Side chains at the interface of a minibinder and glycine dehydrogenase

The surface our binder covers belongs to glycine dehydrogenase from Enterobacterales, possibly a single domain of it. Helices and neighboring loops form a largely hydrophobic patch, with charged side chains around it.

The target sequence is: MNNSAVQKPVSDAEIDALAEQVKKQIDQLFAAEAIHANAVQQQMLASHVRAMALRSLTGEPLPEVEAELFEDISPESMRLAQQVVDLFGNLPREETWLLSVHFEVAKSN

Our starting minibinder, 68 residues long, is: REAFRRLREAIERGDIEEASEALVEVWQEIVKAEEEEEESERELMEMEIEFLKLWLEAYRLKRASRRQ

The predicted pose of the binder on its target:
């Protein structure tokens, strides 16, 4: 099946470049906050960041996500996630909620 | 897929070790689906969101058990 839009197809290279840029920022934040993600968590995080990059570049919307699901995530994890989401410039608040899960579980290692 | 069911059932039982194993399986299935392009991008996104919800539930269960 064709890509649904006539607009410029987003290449894997463009997605990977943006994802790598953001992942470097996350690595710096983790070092500054003494967060030590294990190898599996790093792979999941990298995959998630790539998906965020894809959504940022294509404009693909997130499905509905309920804020109540994330109520007990620490303010620190939420703040760090917001900093990262802000790097993309065009992602909705729900992206912060989803990313914060990765930060919260890594923080407790 | 079956990995998601395994994970949900382990969480419901409070089986932290089984939930931890199932989390890895779910993630591996998502990665495989992305690589094989078996699912649309929207379907993959929904799978990833469901995975994150369950991961957070498993994390809460693990955290609660450590306080015991």

The binder works mainly through its third helix. Its I49, L52, W55 and L56 lie along a stretch of target that includes P63, L98, V101 and F70, while its R60 and R63 pair with target carboxylates. From the second helix, binder W27 reaches target Q43 and M44.

Every structure here is computed, and every verdict comes from a predicted interface rather than a measured affinity. Each variant is built on, and compared with, the best design so far, which we call the reference. Substitutions always belong to the binder.

1. We begin with W27E, I49W, W55V and L56F, and the variant is far less likely to bind, by the model. It cannot be placed reliably on the target. Both original tryptophans rest against target M44, so losing that hydrophobic cover may matter, as may the added bulk at 49 and 56.

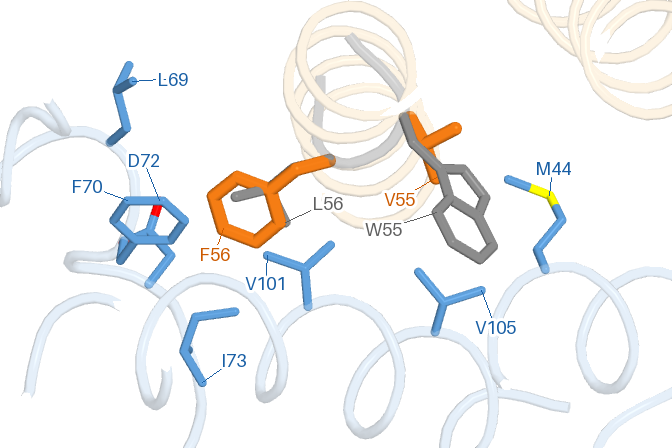
L56F and W55V near target M44, F70 and V101, with old side chains gray, new ones orange and target residues blue. Each close-up shows one of several predicted models, with close polar atoms joined by dashes; the description keeps to bonds found in a majority of the models.

2. With E41K, E48V, R60E and R63L, the model finds binding far less likely, again without a trustworthy placement. In the reference, both arginines form salt bridges with target D72. Removing them and putting a glutamate beside that aspartate plausibly turns attraction into repulsion.

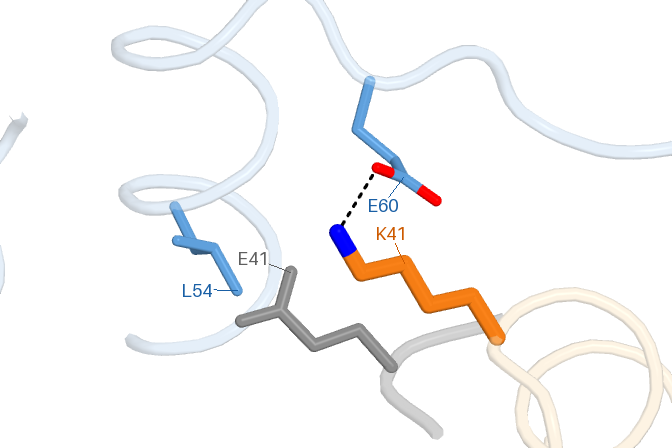
E41K beside target L54 and E60.

3. Next come W27H, E41M, F51V and L56F, and the predicted chance of binding drops steeply. We have no dependable new contacts to inspect. Binder W27 and F51 both cover target M44 in the reference, and smaller replacements may leave it exposed.

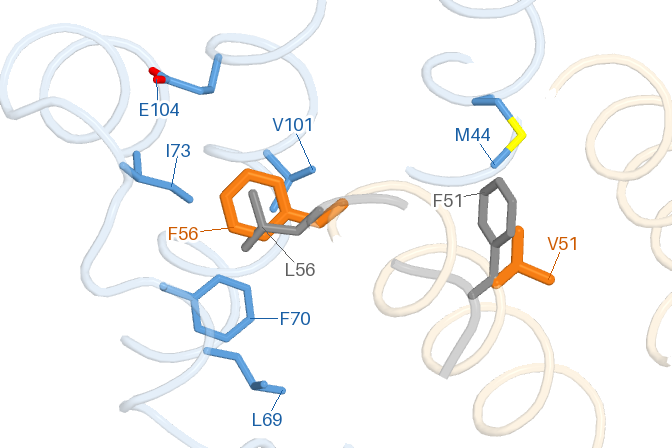
L56F and F51V with target M44, F70, I73 and V101.

4. W27F, E41H, R42Y and W55M make the design more likely to bind, by the model. F27 keeps target Q43 and M44 and adds S47, while H41 hydrogen-bonds to target E60, which the former glutamate may have repelled. Y42 only grazes the target, and M55 trades target M44 and V105 for V101. We cannot divide the credit, and all four enter the new reference.

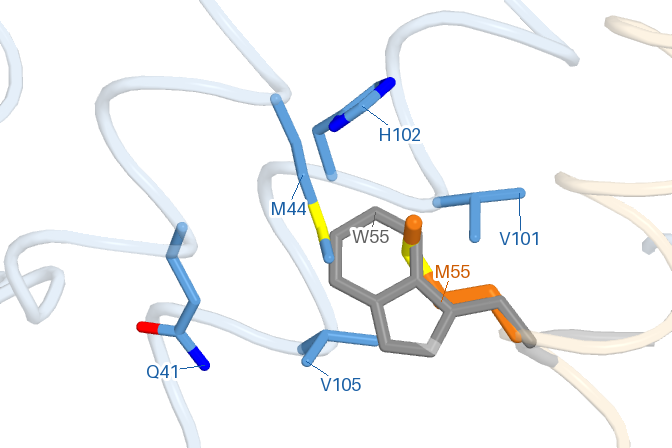
W55M among target M44, V101, H102 and V105.

5. The pair M45K and E48N leaves binding far less likely in the model. K45 gains a salt bridge to target E60 and a hydrogen bond to the P61 backbone, but leaves target L62. N48 gives up the salt bridge to target R55. The new polar bonds apparently fail to repay those losses.

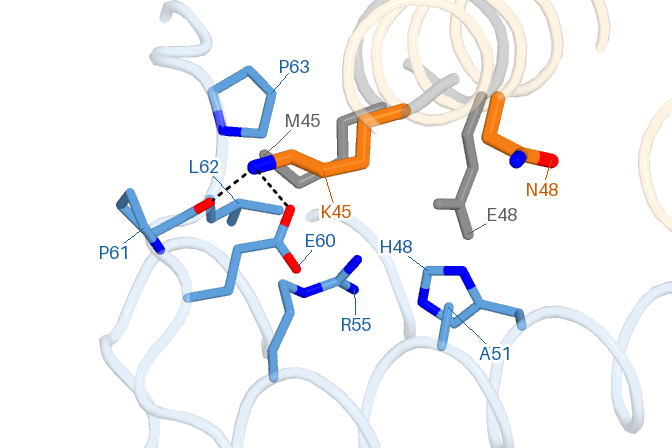
M45K and E48N near target R55, E60, P61 and L62.

6. Now take H41Y, E48L, I49M and R60Y: far less likely to bind, by the model. Y41 spreads over target L54, R55 and E60, and M49 shifts from target P63 and V65 to L98. Gone are the hydrogen bonds to target E60 and L69 and these positions' salt bridges to target R55 and D72, which the new packing seems unable to replace.

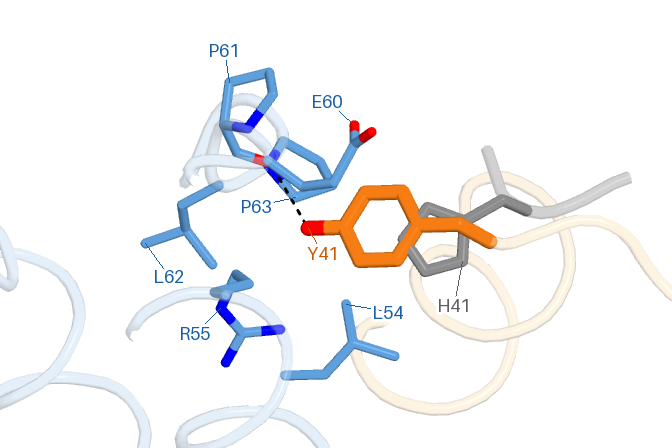
H41Y beside target L54, R55 and E60.

7. Y42F with L56K lowers the modelled likelihood of binding. F42 meets target P63, but the lysine abandons target F70 and V101 for D72 and the L69 backbone. Binder R63 and R60, respectively, lose their bonds to those same partners. The lysine probably competes with its neighbors while vacating a hydrophobic site.

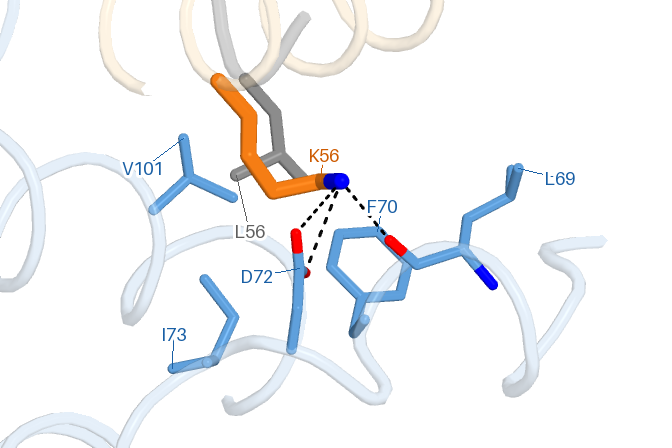
L56K with target L69, F70, D72, I73 and V101.

8. After Y59Q and R63K, the model considers binding less likely. The tyrosine lies across target E104, V105 and S108; the glutamine keeps V105 and hydrogen-bonds to S108. K63 pairs with target E104 instead of D72. Those changes alone do not clearly explain the decline.

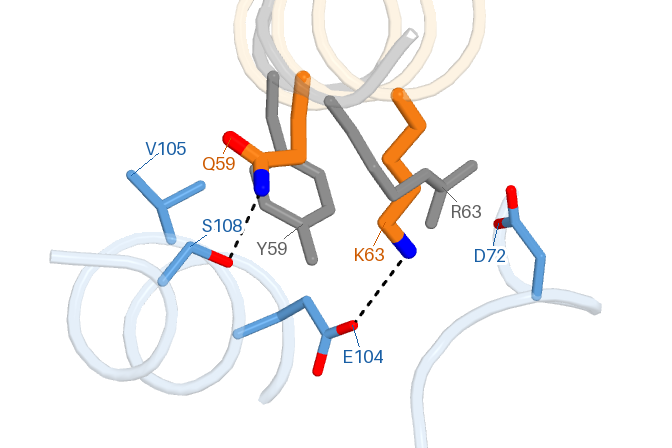
Y59Q and R63K near target D72, E104, V105 and S108.

9. The variant carrying E48Y and R63H is less likely to bind, by the model. Y48 hydrogen-bonds to target H48 and H102, yet the edited positions lose salt bridges to target R55 and D72. That may be a poor trade in this setting.

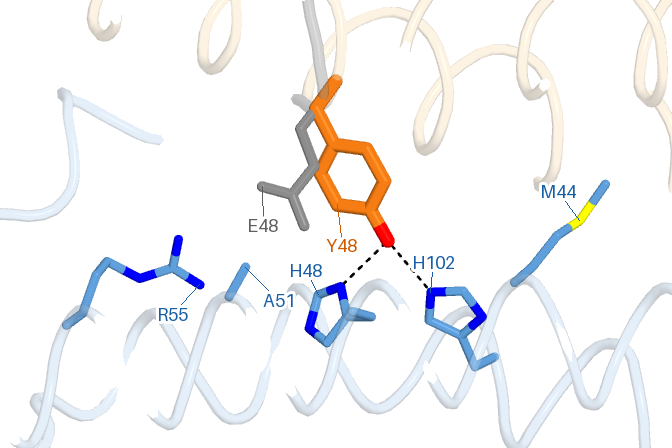
E48Y beside target H48, R55 and H102.

10. Combining Y42M, E48Q, L52F and L56V makes predicted binding far less likely, and no reliable arrangement emerges. The reference leucines sit against target L98, H102, F70, I73 and V101. Enlarging one and shortening the other may spoil the fit, even though both positions stay hydrophobic.

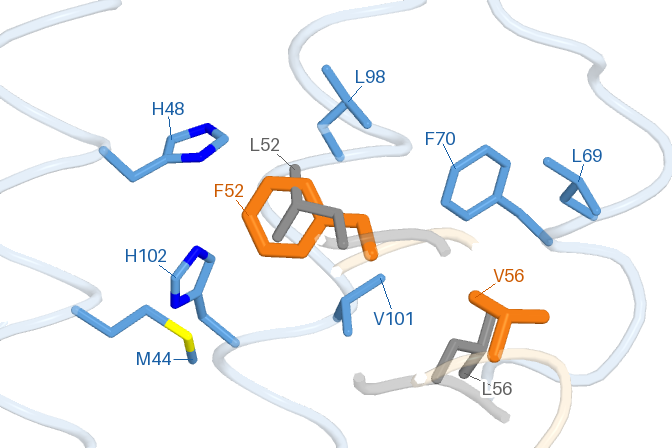
L52F and L56V among target F70, L98, V101 and H102.

11. V24F, H41F, E48D and R66A give a design the model rates less likely to bind. F24 settles against target V40, and F41 against target L54, R55 and E60. However, hydrogen bonds to target E60 and S108 disappear, and the shorter D48 no longer pairs with target R55, perhaps outweighing the added packing.

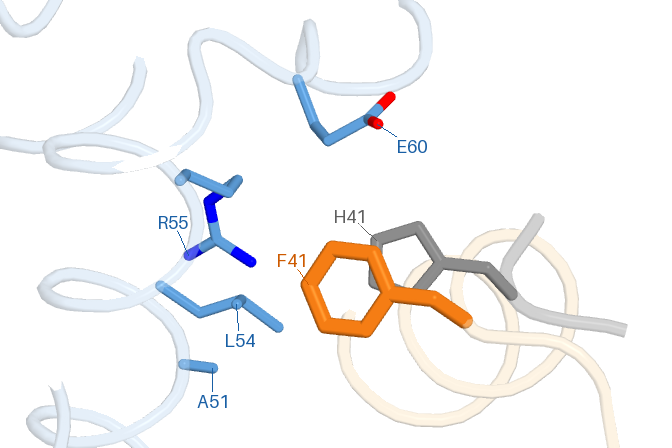
H41F near target L54, R55 and E60.

12. With M45A and K53E, binding becomes far more likely, by the model. A45 retains only target P63, releasing E60 and L62, and E53 touches target L69 as the lysine does. Meanwhile binder Y42 and E46 settle onto target P61 and P63, and binder E34 pairs with target R50. The small alanine may let the helix sit closer to this loop, though the charge reversal could also contribute. This variant becomes the reference.

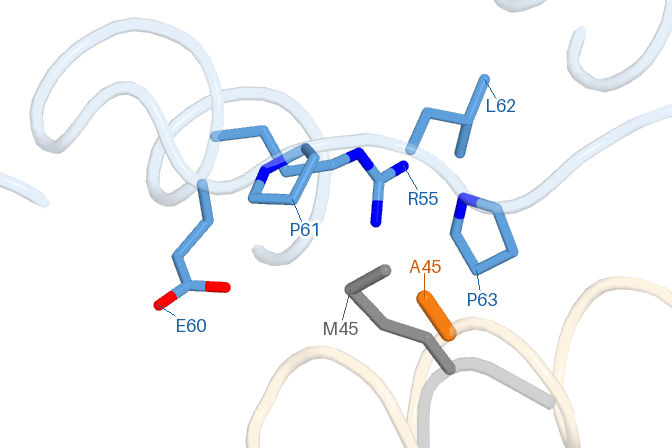
M45A beside target E60, P61, L62 and P63.

13. F27A, Y42L, E48A and L56K sharply reduce the modelled chance of binding. A27 loses target Q43 and S47, L42 loses target P61, and A48 makes no lasting contact. K56 again turns from target F70 toward D72. The whole binder shifts, as we might expect when several supports go together.

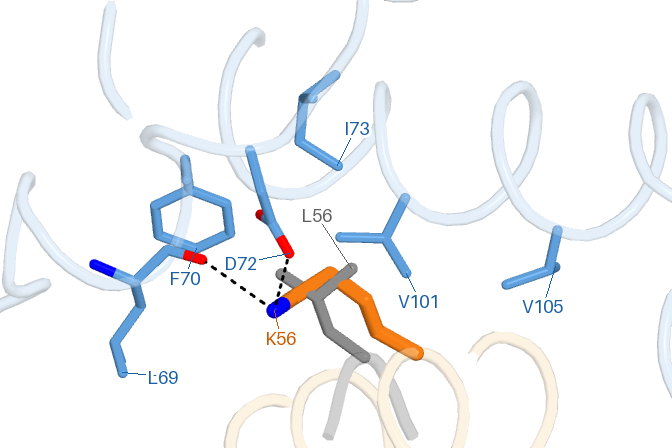
L56K among target L69, F70, D72 and V101.

14. Y42R and S65A leave the design about as likely to bind as before, by the model. R42 keeps target P63 but loses P61, and position 65 has no stable target contact either way. A ring at 42 seems dispensable, and the reference stays.

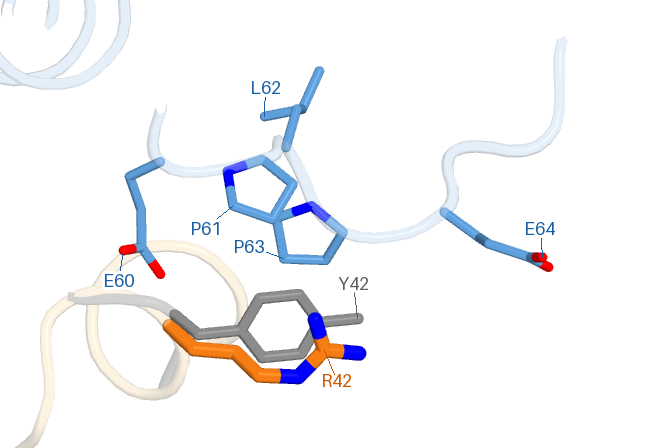
Y42R next to target P61 and P63.

15. For E37G, E48Q, Y59H and R63V, the model says binding is more likely. G37 sits in a binder loop without lasting target contact. Q48 surrenders bonds to target H48 and R55, H59 retains only target V105, and V63 merely brushes target S108. These thinner contacts do not explain the gain, but all four substitutions pass into the reference.

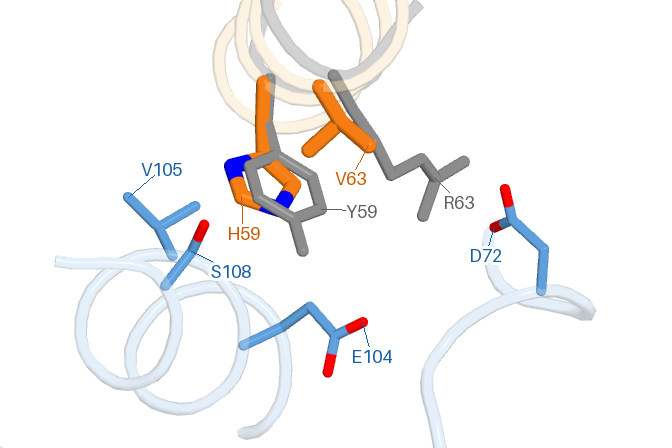
Y59H and R63V with target D72, E104, V105 and S108.

16. A45Y, Q48I, M55V and R66Q produce a variant far less likely to bind, by the model. Y45 adds contact with target R55 and a hydrogen bond to E60, but binder Y42 loses target P61 and binder E34 loses target R50. Bulk at 45 may be undoing the closer fit. Q66 also drops the hydrogen bonds to target S108, while V55 keeps its partners and I48 remains marginal.

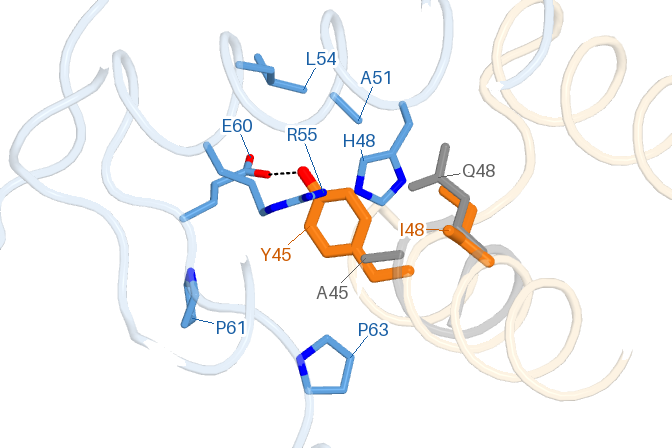
A45Y and Q48I near target H48, R55, E60 and P63.

17. F51L together with M55Y leaves the predicted likelihood of binding essentially unchanged. L51 withdraws from target M44 as Y55 reaches it, still touching target V101 and V105. One ring may be standing in for the other. We keep the reference.

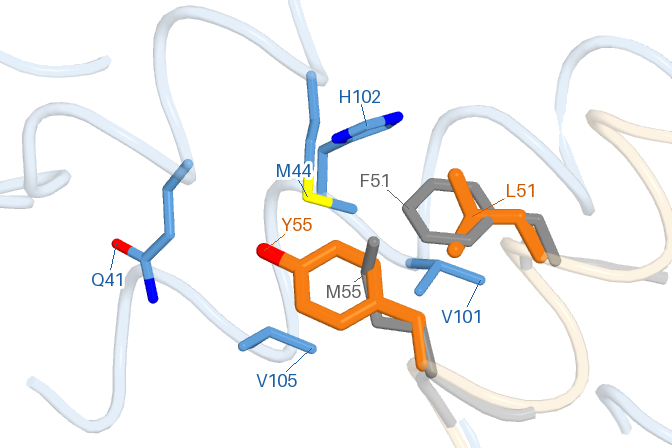
M55Y and F51L beside target M44, V101 and V105.

The best design overall is variant 15, far more likely to bind than the start, by the model, and with a confidently predicted interface. It carries W27F, E37G, E41H, R42Y, M45A, E48Q, K53E, W55M, Y59H and R63V.

Its sequence is: REAFRRLREAIERGDIEEASEALVEVFQEIVKAEEEGEESHYELAEMQIEFLELMLEAHRLKVASRRQ

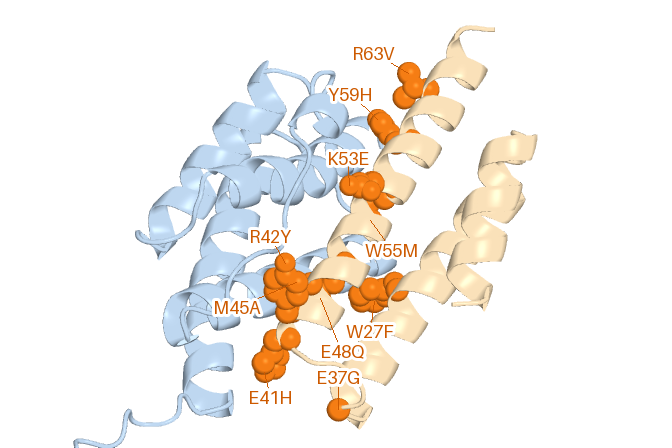
The final complex, with the target pale blue, the binder pale orange and side chains that differ from the start as orange spheres.

So what does this target want? Since substitutions always come in groups, our answers are inferences. The predictions favor an aliphatic core on the third helix: I49 against target P63, V65 and L98, L52 against target L98, V101 and H102, and L56 against target F70, I73 and V101. Binder M55 extends that face to target V105. Aromatic F27 and F51 cover target M44, although a ring at 55 may replace the one at 51.

Facing the target loop around P63, the predictions favor a small residue at 45. Around the edges they favor complementary polar groups: binder E34 for target R50, binder R60 for target D72 and the L69 backbone, and binder R66 for target S108. Position 42 is more forgiving, and the best design manages without charges at 48 or 63.

The predictions argue against lysine or tyrosine at 45, charge at 56, reshaping the core leucines, and stripping the cover from target M44. An extra hydrogen bond or salt bridge is no guarantee of better predicted binding, especially when hydrophobic fit is given up to make it.